The target is an ACT domain-containing protein from Sphingomonadales.

Target sequence: MTDRITIEYTPNEGATLRLLGLIERRGFRITAISMAEAAGGRHAALTLDLSARGGARALDTLGLQLRRLSDVQWVGAAPRAQLGRHLGEAA

Starting nanobody, numbered sequentially along the chain: QVQLQESGGGLVQAGGSLRLSCAASGGTFSRYIMGWFRQAPGKEREFVAASGRFGDNTYYADSVRGRFTISRDNAKNTVYLEMNSLKPEDTAVYYCAAGRRFYFLGGGRFDPEFWGQGTQVTVSS

Predicted starting complex, target first:
């Protein structure tokens, strides 16, 4: 089971590693990661694929923890990508 | 203090298109996540769409995904909502909104600090 999330934040020194550390400490395994900067390095976006060890309530708890971080402005969940589909509906 | 003013609302037939605009003043626009909400008669105000500070990430309510597009132009301090394939169910007052944080993880939360006055969109069958 993989959930995809996006995070936008201010990339102060150490901020990216602190974000990733928090996510892992909350029981998520990071299975994919991409990062892009904007505004000349004053803004950053992460896209993460996460495997939850603690089920759906762990994701809610992660959201609450990320909301407390002063340098995080956007946390969004993407719909699950085409999970095991053999029908023609998923993109 | 940020001030928001919507424009572009009106009457349109089902299947048609409208583009809403929201001009912002009185603050640093690129600091804000911008969004659109709507309120139909007899219903609570509901989230429609949000754009990250630089437009890289967007999020849509399920009812409008694929039909509506949010965009922003930080040089013009303006956020847009392009509405296509309109349905009578889209009839509502549409509100522009600005906030510093957007969290749509395990139950979605956008708590805007500033609101526009609203613009009426009416979709006739």
């Amino acid at each position: 089971m993989t959930d995809r999330i996006t995070i936008e934040y201010t990339p102060n020194e150490g901020a990216t590693l602190r974000l990733l550390g928090l996510i892992e400490r909350r029981g998520f395994r990071i299975t994919a990661i991409s990062m892009a900067e904007a505004a000349g390095g004053r803004h950053a976006a992460l896209t993460l694929d996460l495997s939850a060890r603690g089920g759906a309530r762990a994701l809610d708890t992660l959201g609450l923890q990320l909301r407390r971080l002063s340098d995080v402005q956007w946390v969004g969940a993407a719909p699950r990508a085409q999970l095991g589909r053999h029908l023609g509906e998923a993109a | 203090q940020v001030q928001l003013q919507e424009s572009g609302g009106g009457l349109v037939q089902a299947g048609g298109s409208l583009r809403l605009s929201c001009a912002a003043s009185g603050g640093t626009f690129s600091r804000y996540i911008m969004g659109w909400f709507r309120q139909a008669p007899g219903k609570e105000r509901e989230f429609v769409a949000a754009s990250g500070r630089f437009g890289d990430n967007t999020y849509y309510a399920d009812s409008v995904r694929g039909r509506f597009t949010i965009s922003r132009d930080n040089a013009k301090n303006t956020v847009y909502l392009e509405m296509n394939s309109l349905k009578p169910e889209d009839t509502a007052v549409y509100y522009c909104a600005a906030g510093r944080r957007f969290y749509f993880l395990g139950g979605g939360r956008f708590d805007p600090e500033f609101w526009g006055q609203g613009t009426q969109v009416t979709v006739s069958s």

Every structure and effect on binding described here comes from computation, not experiment.

## Larger at 102, smaller at 103

What happens on mutating the nanobody's phenylalanine 102 to tryptophan and tyrosine 103 to asparagine?

Predicted affinity falls sharply. In the starting design, these CDR3 residues meet a target strand: Phe102 pairs its backbone with the target's Gln73 and Val75 and rests on Trp74, while Tyr103 lies against Arg67 and Val75 and hydrogen-bonds to Val72's backbone. The variant cannot be placed reliably, and either mutation could be responsible.

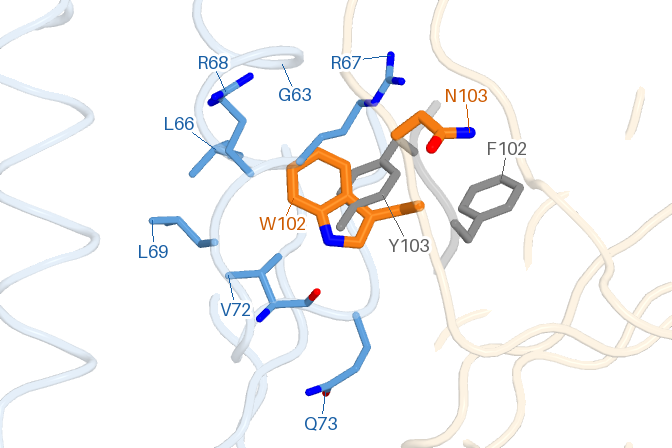
Phenylalanine 102 to tryptophan and tyrosine 103 to asparagine, overlaid on the earlier pose near Arg67 and Gln73, with old side chains gray, new ones orange and target residues blue. Here and below, any dashes link polar atoms that lie close in one sampled model; a bond that most other predictions lack is treated as absent in the text.

## Bulk and charge in CDR2

How about serine 51 to tryptophan, arginine 53 to serine and asparagine 57 to aspartate?

The combination is predicted to be severely damaging, with no dependable pose. Originally Ser51 grazes the target's Trp74, Arg53 leans on its His43, and Asn57 hydrogen-bonds to its Glu8. Aspartate may repel that glutamate, though the other mutations could also contribute.

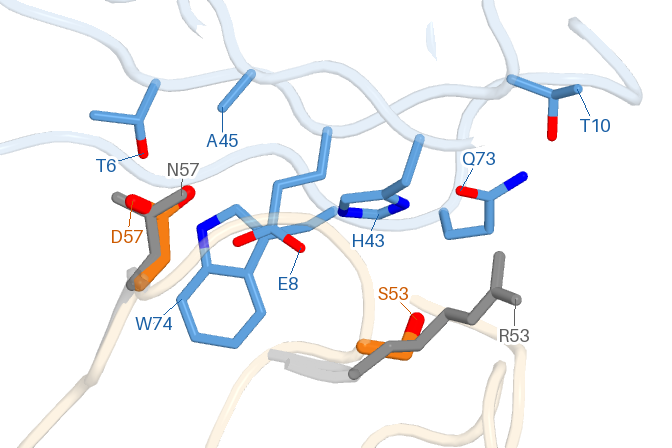
Asparagine 57 to aspartate and arginine 53 to serine, overlaid on the earlier pose near the target's Glu8 and His43.

## Moving a hydroxyl

What comes of asparagine 57 to valine, phenylalanine 102 to tyrosine and tyrosine 103 to phenylalanine?

The variant is predicted to be deleterious, and its placement is uncertain. Valine cannot reproduce Asn57's hydrogen bond to the target's Glu8, and position 102 gains a polar group near the target's Trp74. These effects cannot be separated from the change at 103.

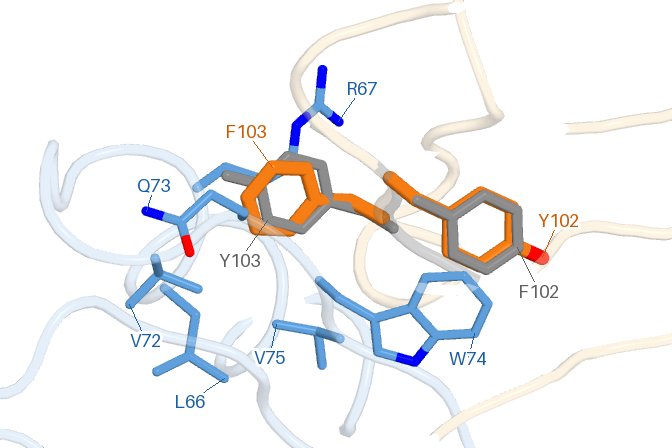
Tyrosine 103 to phenylalanine and phenylalanine 102 to tyrosine, with the target's Arg67, Trp74 and Val75.

## Lysine and serine in CDR3

Do arginine 101 to lysine and glycine 106 to serine make a difference?

They are predicted to be neutral, so the starting design remains the running best. Arg101 hydrogen-bonds to the target backbone at Arg67 and Leu69; in a shifted pose, lysine reaches Leu69 and Val72 instead. Ser106 adds a bond to the backbone of the target's Asp60, without net predicted gain.

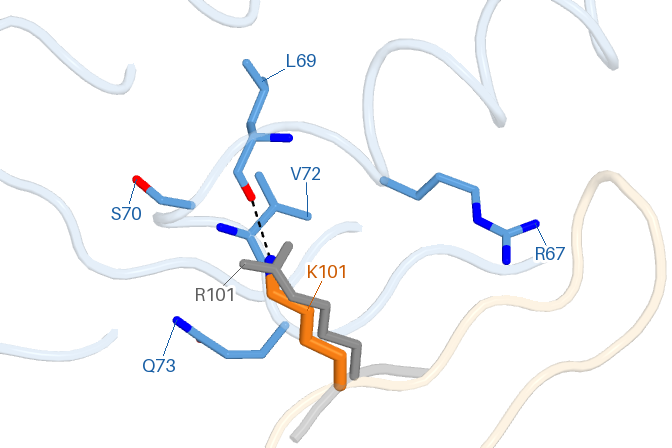
Arginine 101 to lysine, with the target's Arg67, Leu69 and Val72.

## Acids in CDR1 and CDR2

What follows from threonine 28 to aspartate and aspartate 56 to glutamate?

Predicted affinity rises, making this the running best. Position 28 has no lasting contact either way. Asp56 only brushes the target's Ala38, whereas the longer Glu56 hydrogen-bonds to its His43 and lies against its Glu8. The new bond plausibly outweighs the closeness of like charges.

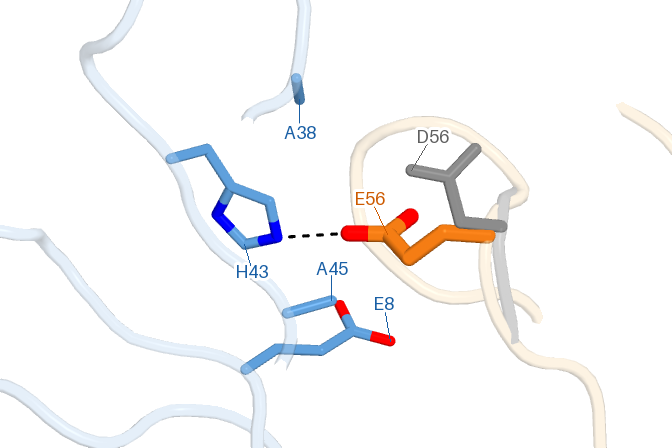
Aspartate 56 to glutamate, with the target's Glu8, Ala38 and His43.

## Redistributing CDR3 hydroxyls

What about tyrosine 103 to phenylalanine, glycine 106 to serine and glycine 107 to serine?

The set is predicted to be beneficial and is carried forward. Phe103 gives up the hydrogen bond to the target's Val72 but nestles among its Leu66, Arg67, Val72 and Val75, a largely nonpolar setting. The glycines lay near the target's Arg67; now Ser106 bonds to its Ala56 backbone and Ser107 to its Asp60. Both packing and polar contacts may help.

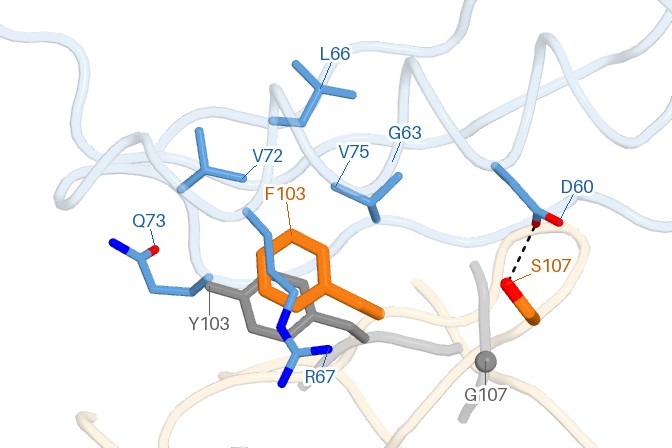
Tyrosine 103 to phenylalanine and glycine 107 to serine, with the target's Asp60, Leu66, Arg67 and Val75.

## Removing a ring and a charge

How does the design respond to phenylalanine 104 to glycine and arginine 109 to glutamine?

Predicted affinity rises, and both mutations join the running best. Position 104 bonds to the target's Val75 through its backbone, which glycine does too. Arg109 has no stable contact by this stage, while neutral Gln109 hydrogen-bonds to the target's Arg67, probably a better neighbor for that positive charge.

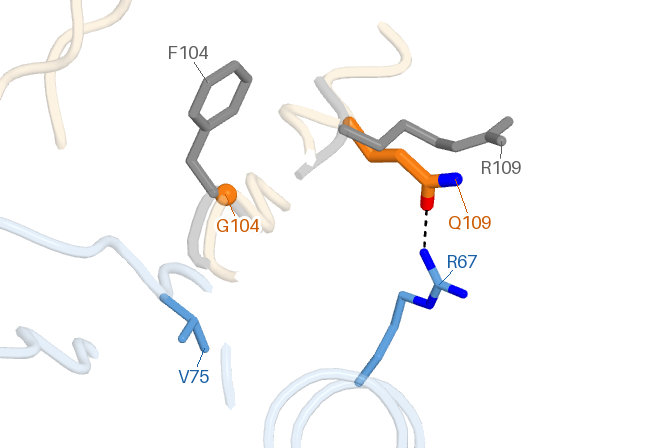
Phenylalanine 104 to glycine and arginine 109 to glutamine, with the target's Arg67 and Val75.

## Charge-preserving swaps

What is the effect of arginine 101 to lysine with aspartate 111 to glutamate?

The pair is predicted to be deleterious. Lys101 keeps arginine's bonds to the target backbone but loses contact with its Gln73. Unlike Asp111, Glu111 forms a salt bridge with the target's Arg67, but the binder's Gln109 loses its bond there. A new salt bridge need not bring a net gain.

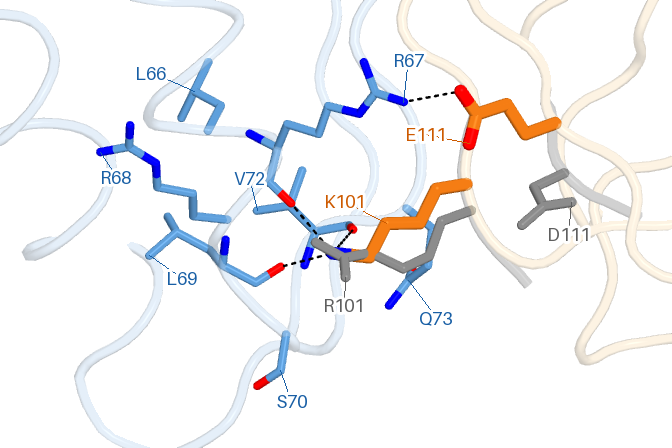
Arginine 101 to lysine and aspartate 111 to glutamate, with the target's Arg67, Leu69 and Gln73.

## A larger ring at 54

How does phenylalanine 54 to tryptophan fare alongside arginine 101 to lysine?

Predicted affinity falls. Trp54 still touches the target's Ala39 and His43 but no longer Ala38, and Lys101 lacks arginine's contacts with the target's Val72 and Gln73. A salt bridge from the binder's Asp111 to the target's Arg67 apparently fails to compensate.

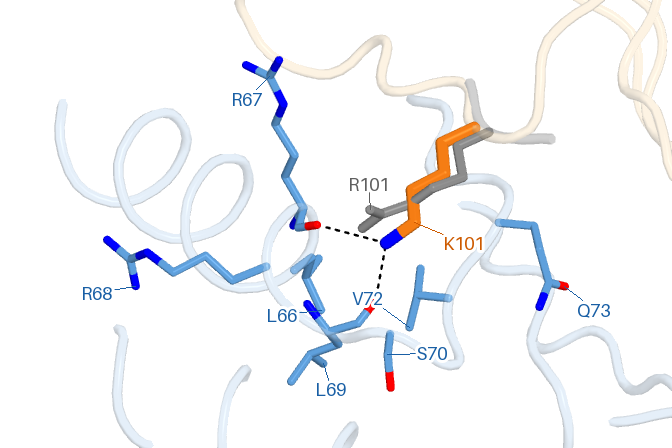
Arginine 101 to lysine, with the target's Arg67, Val72 and Gln73.

## Polar groups in three loops

What if the mutations are isoleucine 33 to lysine, phenylalanine 54 to tyrosine and phenylalanine 103 to glutamine?

They are predicted to be highly damaging, and no trustworthy pose emerges. Ile33 had covered the target's Gln73 and Trp74, Phe54 its patch around Ala39, and Phe103 its Val72 and Val75. Polar groups probably suit these surfaces poorly.

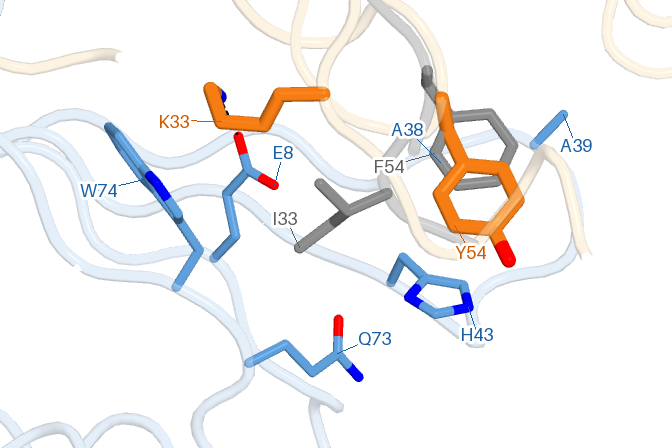
Phenylalanine 54 to tyrosine and isoleucine 33 to lysine, with the target's Ala39, His43 and Trp74.

## Tyrosine and two amides

Where do serine 51 to tyrosine, asparagine 57 to glutamine and arginine 101 to asparagine lead?

Predicted affinity drops steeply, and the binding mode is unresolved. Tyrosine may crowd position 51, glutamine may misplace the amide that bonds to the target's Glu8, and Asn101 is probably too short to reach the target backbone around Leu69.

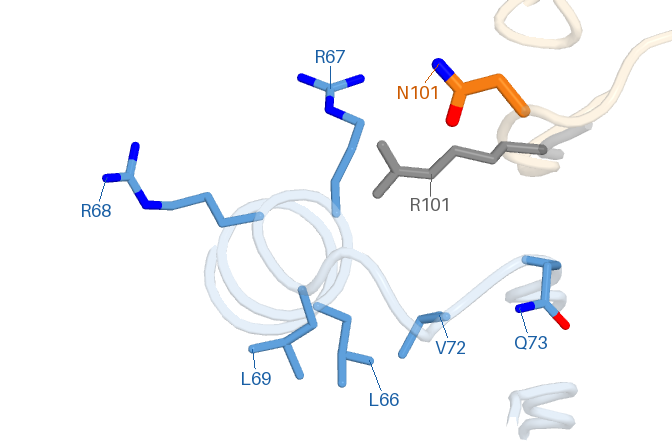
Arginine 101 to asparagine, overlaid on the earlier pose near the target's Arg67, Leu69 and Val72.

## Branched side chains

What results from threonine 58 to isoleucine and phenylalanine 103 to leucine?

The variant is predicted to be strongly deleterious. Position 58 only skims the target's Trp74, before and after. Leu103 keeps the target's Arg67 and Val75 but trades Val72 for Gly63 and Leu64, while the binder's Arg101 loses its hold on the target's Leu69 and Gln73. The flat ring may fit better, though these contacts hardly explain so large a loss.

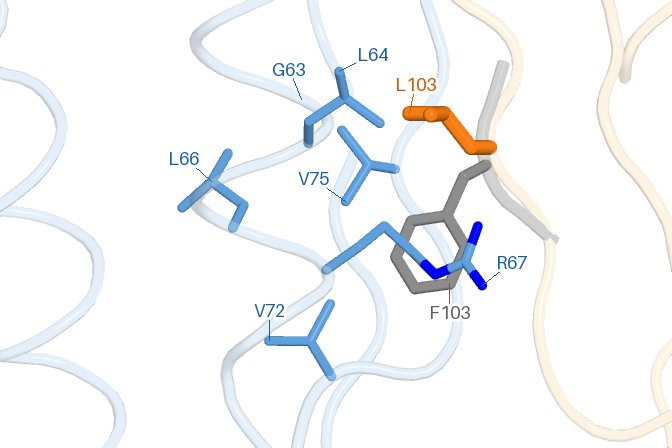
Phenylalanine 103 to leucine, with the target's Gly63, Leu64, Arg67 and Val72.

## Proline and glycine

What do tyrosine 59 to proline and phenylalanine 103 to glycine do?

Predicted affinity plunges, leaving no credible pose. The variant removes Tyr59's ring from the target's Trp74 and Phe103's from between its Arg67 and Val75. Proline may also distort the binder's backbone.

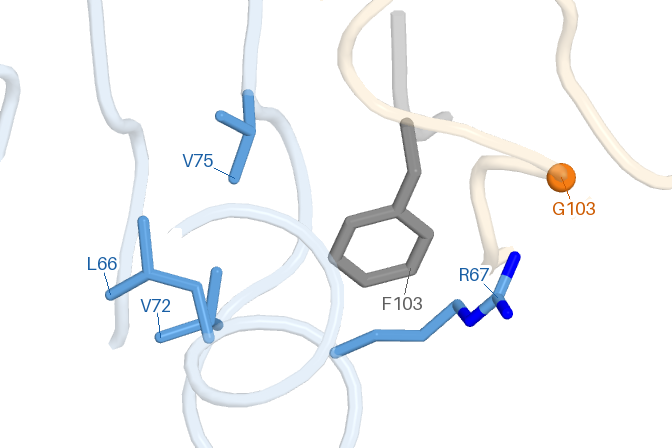
Phenylalanine 103 to glycine, overlaid on the earlier pose near the target's Arg67, Val72 and Val75.

## Leucine and alanine

What happens with threonine 58 to leucine and phenylalanine 102 to alanine?

The pair is predicted to be very damaging, and the nanobody cannot be positioned with confidence. Alanine could still pair with the target backbone, but it lacks Phe102's ring against the target's Trp74. That loss is a likely cause, although the peripheral position 58 changes too.

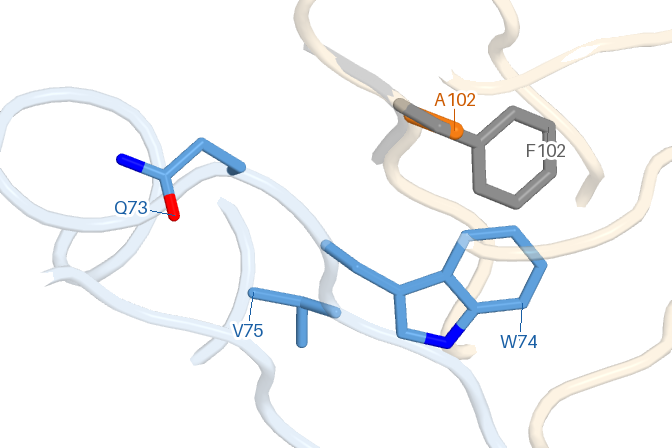
Phenylalanine 102 to alanine, with the target's Gln73, Trp74 and Val75.

## Positions 101, 105 and 111

How do arginine 101 to lysine, leucine 105 to glycine and aspartate 111 to glutamate behave together?

They are predicted to be advantageous and become the running best. The same variant without Gly105 fared badly, so glycine makes the difference here. Leu105's contacts with the target's Ile5, Gly63 and Val75 vanish, the pose shifts, and the binder's Phe103 gains the target's Asp60, Gly63 and Leu64. Removing leucine may let the ring settle against that helix. Lys101 retains the bonds to the target backbone, and Glu111 makes no persistent contact.

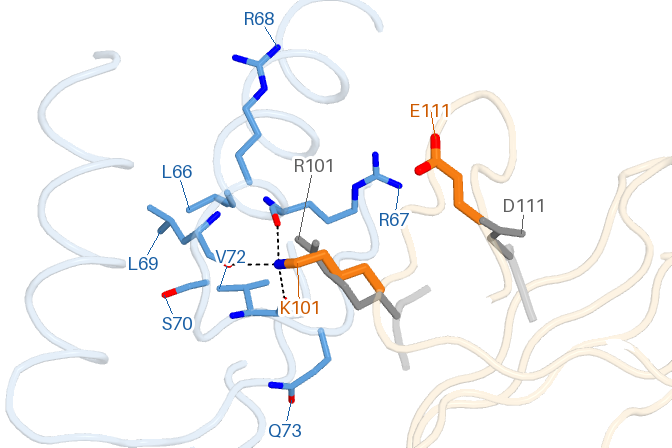
Arginine 101 to lysine and aspartate 111 to glutamate, with the target's Arg67, Leu69 and Val72.

## Positions 33 and 110

What about isoleucine 33 to valine with phenylalanine 110 to tyrosine?

Predicted affinity falls. The shorter Val33 keeps the target's Trp74 but loses its Gln73, which the binder's Arg53 now engages. Tyr110 merely grazes the target's Arg67, and the binder's Phe103 slips off the target's Ala77, which may contribute.

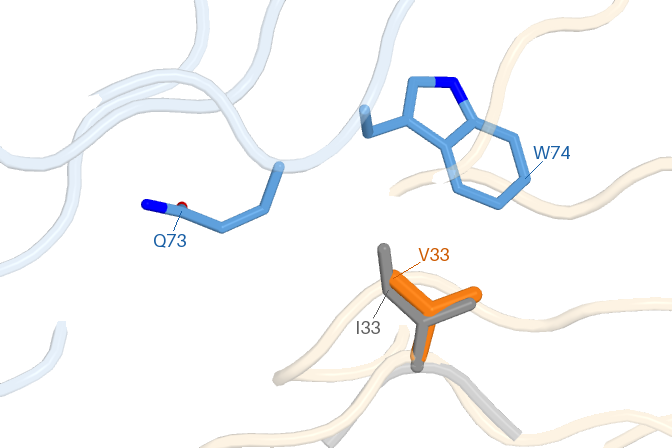
Isoleucine 33 to valine, with the target's Gln73 and Trp74.

## Positions 33, 108 and 110

What if glycine 108 to proline accompanies isoleucine 33 to valine and phenylalanine 110 to tyrosine?

This set is predicted to be beneficial and is kept. Val33 and Tyr110 make the same contacts as in the previous variant, so the difference lies with Pro108, which has no lasting target contact. It may stiffen CDR3 in a useful shape. The binder's Arg53 again engages the target's Gln73 and adds a backbone bond to its Glu8.

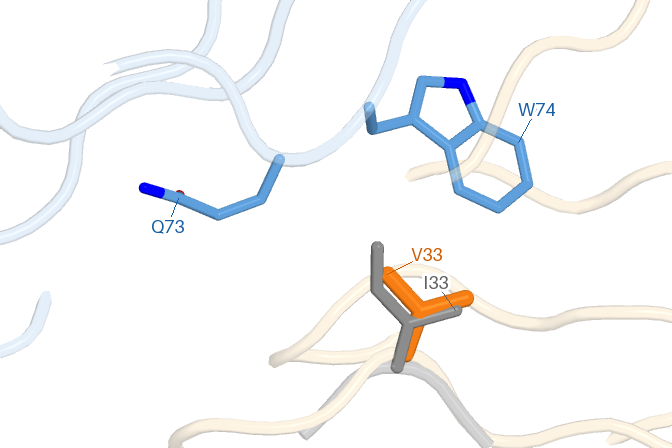
Isoleucine 33 to valine in the proline-containing variant, with the target's Gln73 and Trp74.

## Opposite charges

What comes of asparagine 57 to aspartate and tyrosine 110 to arginine?

Predicted affinity falls drastically, with no reliable pose. Asp57 would replace a hydrogen-bond donor beside the target's Glu8, and Arg110 would sit near its Arg67. Repulsion is plausible at both sites.

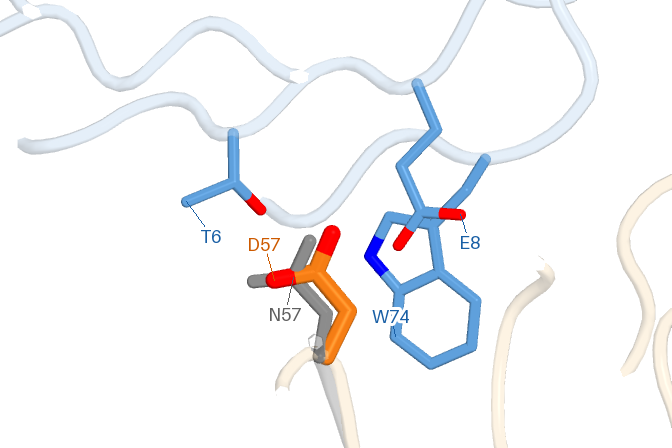
Asparagine 57 to aspartate, overlaid on the earlier pose near the target's Thr6, Glu8 and Trp74.

## What the target asks of a binder

The overall best is the variant that introduced Pro108, with a confidently modelled interface and predicted affinity far above the start.

Final sequence: QVQLQESGGGLVQAGGSLRLSCAASGGDFSRYVMGWFRQAPGKEREFVAASGRFGENTYYADSVRGRFTISRDNAKNTVYLEMNSLKPEDTAVYYCAAGRKFFGGSSPQYEPEFWGQGTQVTVSS

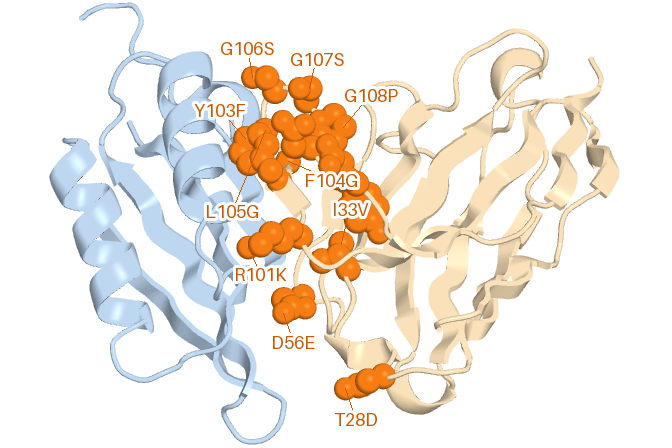
The final complex, with the target pale blue, the binder pale orange and side chains differing from the start as orange spheres.

The predictions favor a CDR3 whose backbone, at 102 and 104, pairs with the target strand from Gln73 to Ala77. They favor nonpolar cover for the target's Trp74 from the binder's Val33, Ala50, Tyr59 and Phe102, and an aromatic ring at 103 between that strand and the helix bearing Arg67. Position 101 suits a long, positive donor that reaches the target backbone, while Gly105 and Pro108 appear to help by shaping the loop.

In CDR2, the predictions favor Asn57 bonding to the target's Glu8, with Arg53, Phe54 and Glu56 around its His43. They argue against replacing Asn57 or Phe102, losing the ring at 103, adding bulk at 51, or adding positive charge near the target's Arg67, although each warning rests on mutations made in combination.